# A nanobody against a phage single-stranded DNA binding protein

Our target is an ssDNA binding protein from unclassified Caudoviricetes, possibly one domain of it: MAIVILKDVKVGRVFFGGKGAEFVESFTKQDGTTGTKKYSAFFDAPHGLNEGDTGNVSGLLSVKARLWEREGEPAVPMADIVLNSPRFEATGGSDDSDTPF

And here is our starting nanobody: QVQLQESGGGLVQAGDSLRLSCTTSGSTSSIRVMGWFRQAPGEEREFGASIIWLGNTYYADSVKGRFTISRDNAKNTVYLQMNSLKAEDTAVYYCAASNSYPDYSAEDYDYWGQGTQVTVSS

The predicted pose of the binder on its target:
Amino acid sequence: MAIVILKDVKVGRVFFGGKGAEFVESFTKQDGTTGTKKYSAFFDAPHGLNEGDTGNVSGLLSVKARLWEREGEPAVPMADIVLNSPRFEATGGSDDSDTPF
Amino acid sequence: QVQLQESGGGLVQAGDSLRLSCTTSGSTSSIRVMGWFRQAPGEEREFGASIIWLGNTYYADSVKGRFTISRDNAKNTVYLQMNSLKAEDTAVYYCAASNSYPDYSAEDYDYWGQGTQVTVSS
């Protein structure tokens, strides 16, 4: 199981009574527009995060393929991207440094 | 479209155990969460338990330690094992499913079964 570290993510939707969170990674596409990637994370205890918080997150990557289906159209392959055992380090605000290096 | 069918309800005595089953069919590959809610007469549907595709489980405080949710993927079936039943557990029990990761509210679930009655005599 791969360990990943995502820098400069934003907390999206919170779920499961504060034990779940969406993390949104933003990037600039070649045409200058903003793209995003979304990760779902499952914490062992309530995380205390709020939508809009920013920081870095690490965790164990799991990916599951699924099909998005609607009547009368071909199924569309999609992926659920999940972080297990997440650790979130807030970087919002002006004075919050991650490491001395 | 997803269809959910509950079974296993009935009349039991306080202290007894009962196992409910919920079988899914249709476009089940998009389901992220299966859960159980219950509704006593004159009350709103109350969250009981849920299980996600990864196997993580979540329980309401009122049923923790007495109820266990589990899943058999080969049978497309989710179970609710209810132990040490009490009169206050009397309700219609609904199976529910969601294509997203919900909170503990009934409004967050996309698909519902028709319900199965559980009655606990004292």

The site lies mostly on the target's strands. It offers aromatic rings at Phe15, Phe16 and Phe42, a hydrophobic Val82, and charges at Lys64, Arg66 and Asp80. Numbering runs sequentially along each chain, without an antibody scheme.

Every structure and outcome here is a computer prediction, not a measurement. Each round makes substitutions in the best nanobody so far, which we call the template.

## CDR2 and the aromatic patch

We begin with p.Ile52Asn, at an isoleucine resting on target Phe16 and Phe42. This is expected to weaken the complex greatly. No reliable binding arrangement emerges, probably because a polar amide is a poor partner for those rings.

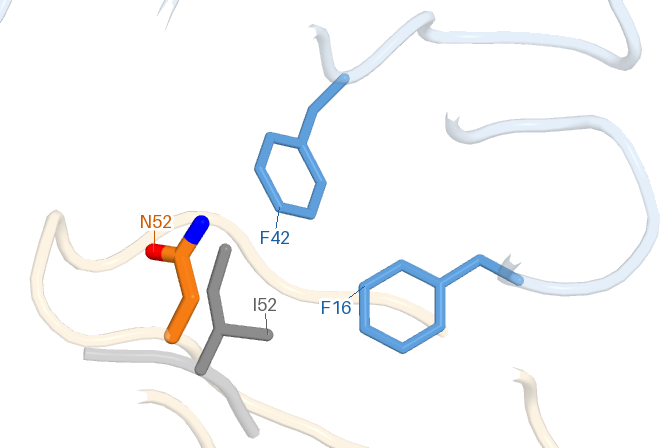
Here is p.Ile52Asn, with the old side chain gray, the new one orange, and target Phe16 and Phe42 blue. Throughout, dashed lines are the polar contacts of just the one model drawn; the text counts only contacts that most of the models share.

Round two is p.Asn56Tyr, where asparagine only grazes target Phe42. In this variant, predicted recognition improves, and it becomes the template. Tyrosine lies against target Phe42 and hydrogen bonds to Asn84, although binder Leu54 loses its contact with that phenylalanine. A ring tipped with a hydroxyl seems to suit this mixed surface.

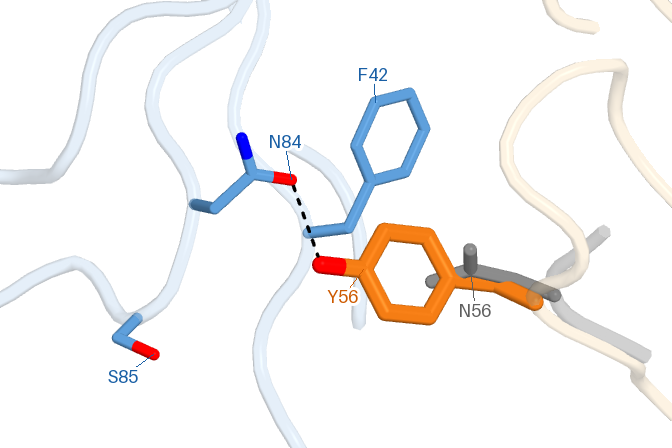
We see p.Asn56Tyr with target Phe42 and Asn84.

Next come p.Val33Tyr and p.Trp53Tyr together. Valine touches target Phe16, while tryptophan covers target Lys64, Arg66 and Asp80, hydrogen bonding to the aspartate. The pair makes predicted binding much weaker, with no dependable pose. Crowding at 33 or lost coverage at 53 could be responsible.

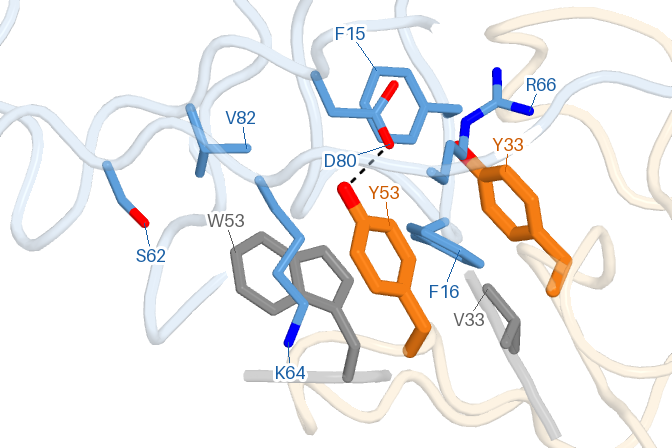
Here p.Val33Tyr and p.Trp53Tyr appear with target Phe16, Lys64, Arg66 and Asp80.

## CDR3 against the rings

Round four, p.Asp103Ser, replaces an aspartate that contacts target Phe15 and hydrogen bonds to the Gly17 backbone. We expect a far weaker complex, and the nanobody cannot be placed with confidence. Serine may be too short to keep those contacts.

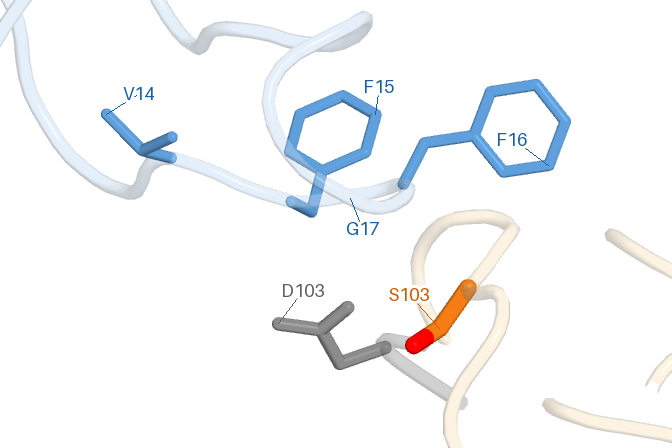
This is p.Asp103Ser beside target Phe15 and Gly17.

Now consider p.Tyr101Met. The tyrosine nestles among target Phe15, Phe16, Ser40 and Phe42, and hydrogen bonds to Asp80 and, through its own backbone, Arg13. Predicted recognition is much poorer than the template's, without a settled pose. A flexible hydrophobic chain apparently cannot replace the ring and its hydroxyl.

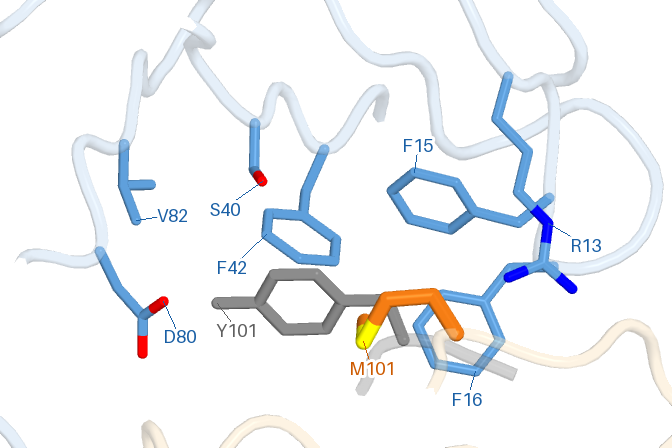
We see p.Tyr101Met among target Phe15, Phe16, Phe42 and Asp80.

## The charged strands and target Val82

Round six is p.Arg32Asp. Arginine forms a salt bridge with target Asp80, but also lies against the similarly charged Arg66. The reversal makes modelled binding weaker. Aspartate gains salt bridges to target Lys64 and Arg66, which also pick up hydrogen bonds from the binder backbone, but it now sits near negative Asp80. Binder Trp53 loses its packing on that residue, and binder Pro102 its backbone bond to target Phe16. Those costs seem to outweigh the gains.

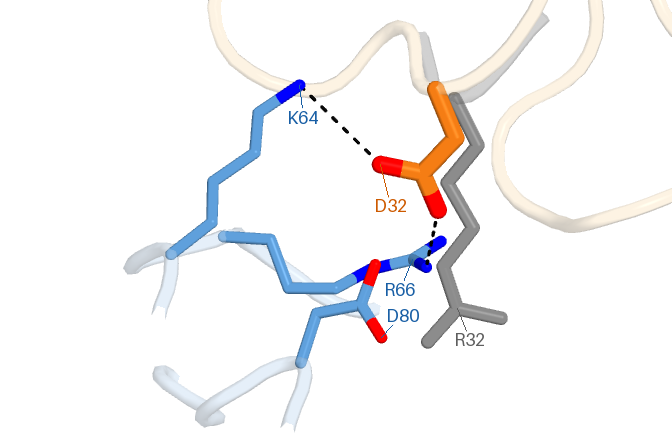
Here is p.Arg32Asp with target Lys64, Arg66 and Asp80.

With p.Leu54Arg, we change a leucine that leans on target Val82. The complex is expected to weaken sharply, and no trustworthy pose remains. A long, charged side chain probably fits this hydrophobic contact badly.

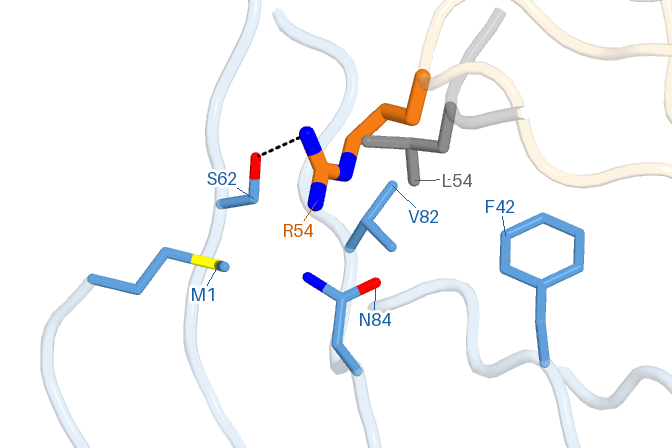
This is p.Leu54Arg near target Phe42, Val82 and Asn84.

Round eight, p.Leu54Thr, changes the same contact with target Val82. Predicted recognition is poorer than in the template. Threonine still reaches the valine, but binder Trp53 and Tyr101 lose hydrogen bonds to target Asp80, as does binder Tyr56 to target Asn84. Leucine may help position these aromatic residues.

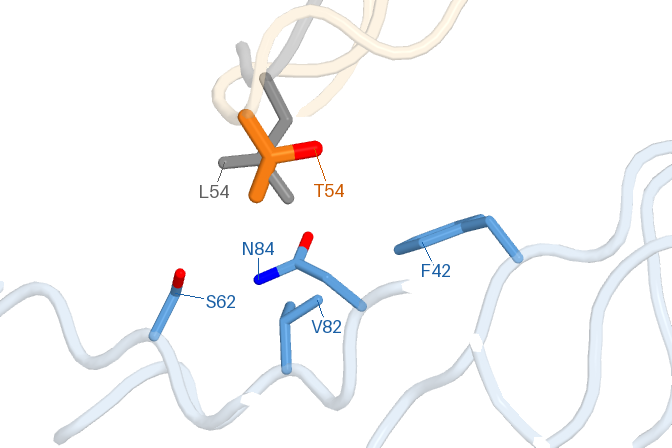
We see p.Leu54Thr near target Ser62, Val82 and Asn84.

## The middle of CDR3

Next, p.Tyr101Ala replaces the tyrosine lying among the target's three phenylalanines. This makes computed binding far weaker, with no convincing placement. A methyl group presumably leaves most of that space empty.

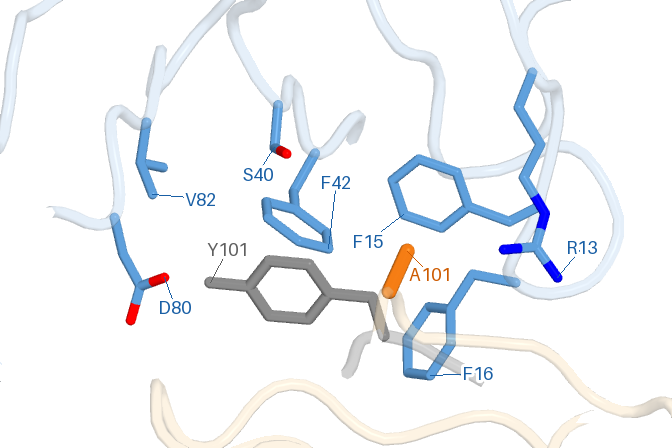
Here is p.Tyr101Ala with target Phe15, Phe16 and Phe42.

Round ten is p.Pro102Met. Proline rests on target Phe16, and their backbones share a hydrogen bond. We expect a much weaker complex, and its geometry is uncertain. Proline's rigidity may hold the loop in shape.

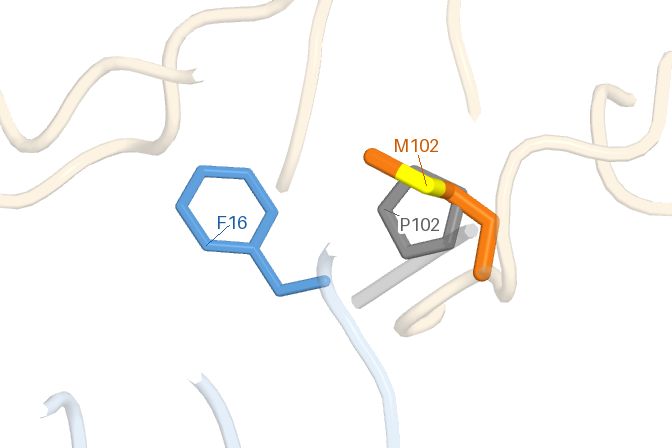
This is p.Pro102Met beside target Phe16.

## Around target Trp68 and Glu69

In p.Ser27Ala, the original serine touches and hydrogen bonds to target Glu69. Predicted recognition is about equal to the template's, so we keep serine. Alanine hardly reaches the glutamate, suggesting that this bond contributes little.

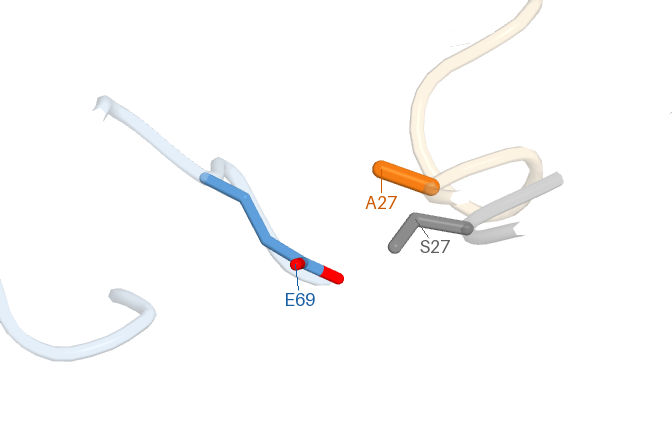
We see p.Ser27Ala beside target Glu69.

Round twelve, p.Ser30Arg, changes a serine that skims target residues Arg66 through Glu69. It makes predicted binding weaker. Arginine lies on target Trp68 and bonds through its backbone to Arg66, but the binder loses hydrogen bonds to target Glu69 and Asp80. Accommodating the larger residue may shift the interface.

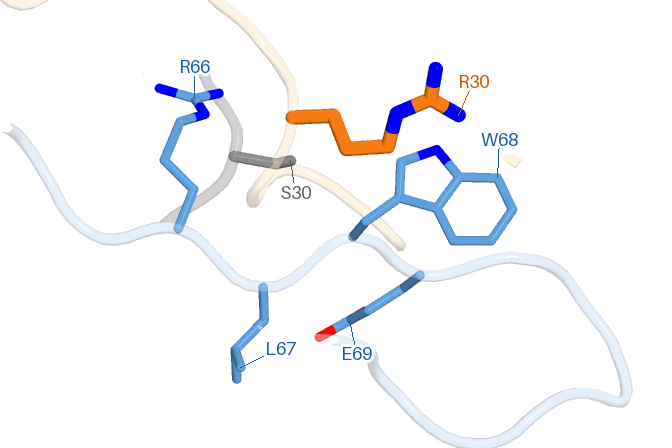
Here is p.Ser30Arg with target Arg66, Trp68 and Glu69.

Now p.Ser29Arg accompanies p.Tyr101Phe. The serine's backbone bonds to target Arg66, while the tyrosine sits in the aromatic patch and bonds to target Asp80. Together they are expected to weaken the complex severely, leaving no reliable pose. The missing hydroxyl or the added positive charge could matter, but we cannot separate them.

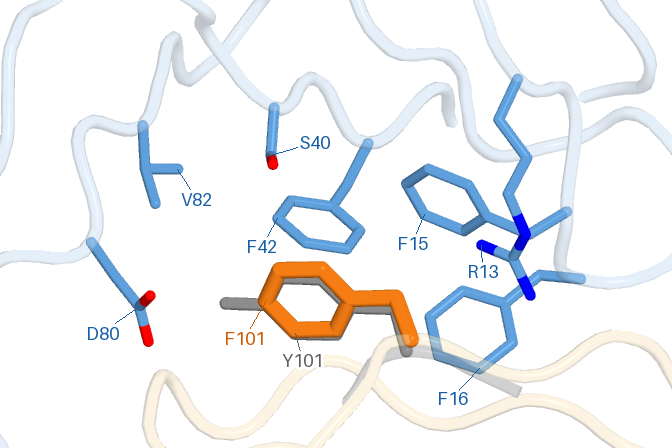
This is p.Tyr101Phe among target Phe15, Phe16, Phe42 and Asp80.

Round fourteen pairs p.Asn99Leu with p.Ser100Glu, at CDR3 positions lacking any consistent target contact. Predicted recognition improves, and both enter the template. Glutamate settles against target Trp68, while leucine brushes Arg66 and Trp68. Extending the interface over that ring may help, though neither substitution can take the credit alone.

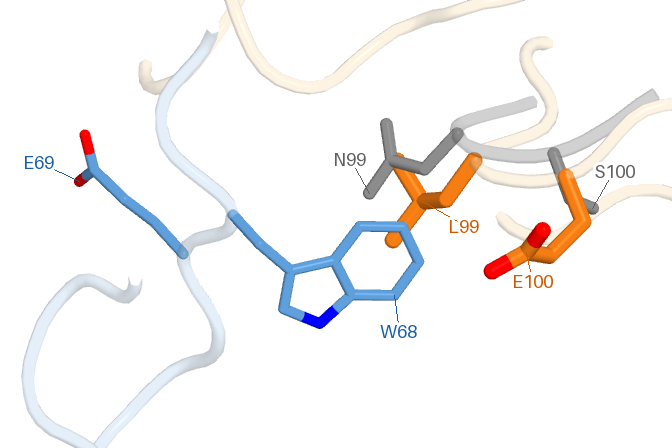
Here p.Asn99Leu and p.Ser100Glu appear with target Trp68 and Glu69.

## Around target Phe16

Next is p.Tyr101Val, with tyrosine still contacting target Phe15, Phe16, Ser40 and Phe42. It makes modelled binding much weaker, and no clear pose emerges. Short, branched valine probably cannot span the patch.

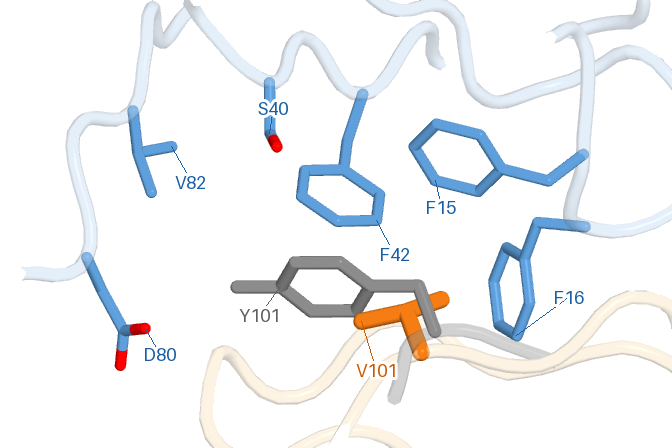
We see p.Tyr101Val among target Phe15, Phe16 and Phe42.

Round sixteen, p.Ser50Ala, changes a serine in faint contact with target Phe16. This is expected to strengthen the complex, and we carry it forward. Alanine touches the ring just as lightly, so the contacts do not explain the gain.

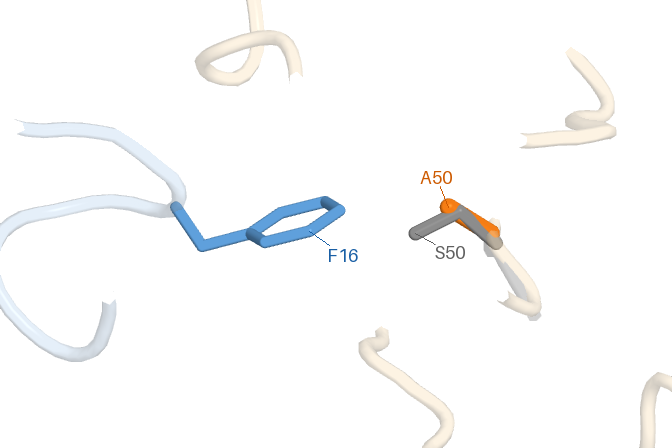
This is p.Ser50Ala beside target Phe16.

Then come p.Ala50Tyr and p.Tyr104Glu. Alanine grazes target Phe16, while the original tyrosine covers target Phe16 and Gly17 and bonds to the Phe16 backbone. Predicted recognition is far poorer than the template's. Binder Tyr50 takes over packing and bonding at Phe16, but the new glutamate finds no lasting partner, and binder Val33 and Ile52 lose that ring. Added bulk, the lost tyrosine, or both may be responsible.

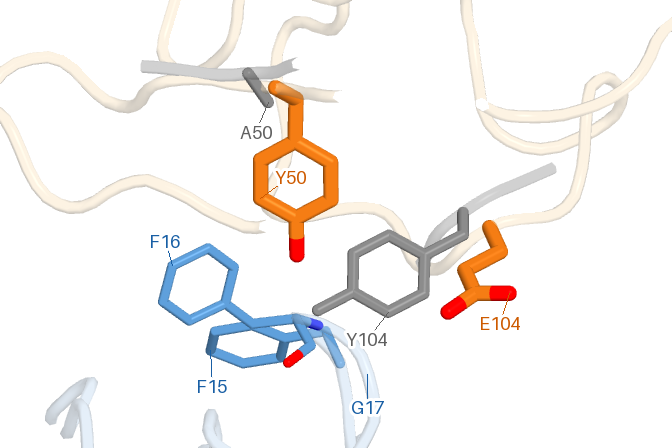
Here p.Ala50Tyr and p.Tyr104Glu appear with target Phe15, Phe16 and Gly17.

Round eighteen combines p.Ile52Phe and p.Asp103Leu. Isoleucine contacts target Phe16 and Phe42, while aspartate touches target Phe15 and bonds to the Gly17 backbone. The pair makes predicted binding far weaker, without a credible pose. Leucine's side chain cannot hydrogen bond, and phenylalanine may crowd the rings, but their separate effects are unknown.

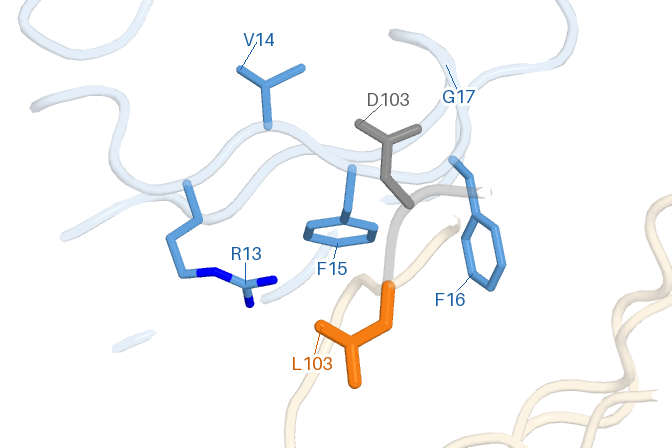
We see p.Asp103Leu, laid onto the earlier design's pose, with target Phe15, Phe16 and Gly17.

Round nineteen tries p.Tyr101Val on the updated template, where tyrosine lies against target Phe15, Ser40 and Phe42. Again we expect a greatly weakened complex with no dependable placement, probably for the same lack of reach.

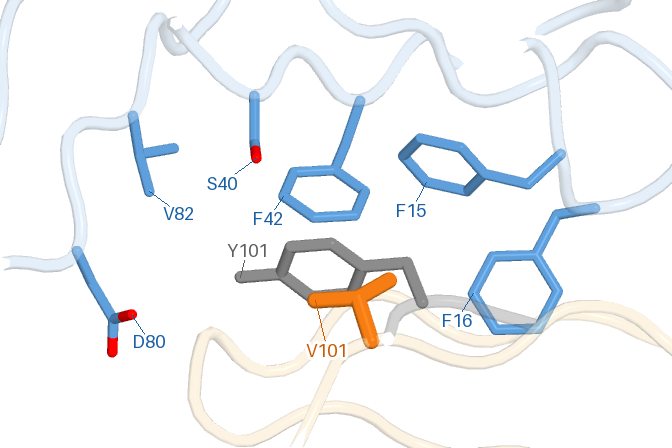
Here is p.Tyr101Val with target Phe15, Ser40 and Phe42.

## The whole interface

The best design comes from round sixteen and carries p.Ser50Ala, p.Asn56Tyr, p.Asn99Leu and p.Ser100Glu. Its predicted binding is far better than at the start, with moderate confidence in the interface. In this model it is binder Leu99 that rests on target Trp68, while bonding through its backbone to target Arg66.

Its sequence is: QVQLQESGGGLVQAGDSLRLSCTTSGSTSSIRVMGWFRQAPGEEREFGAAIIWLGYTYYADSVKGRFTISRDNAKNTVYLQMNSLKAEDTAVYYCAASLEYPDYSAEDYDYWGQGTQVTVSS

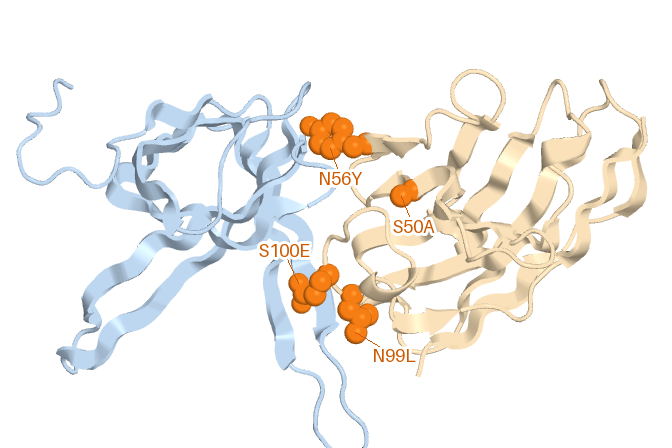
The whole complex has the target in pale blue, the binder in pale orange, and side chains that differ from the start as orange spheres.

So what does this target want? The predictions favor surrounding its phenylalanines with binder Ile52 and a CDR3 of aromatic Tyr101, rigid Pro102, and hydrogen-bonding Asp103 and Tyr104, though that last residue changes only in a pair. They also favor tyrosine at binder position 56, hydrophobic leucine at 54, small alanine at 50, and arginine over aspartate at 32. Binder Trp53 stays across the charged strands, and the Leu99 and Glu100 pair extends coverage to target Trp68.

They disfavor polar replacements at binder positions 52 and 54, nonaromatic ones at 101, and arginine at 30, while tolerating alanine at 27. Above all, they favor adding contacts while preserving the existing fit around the aromatic patch.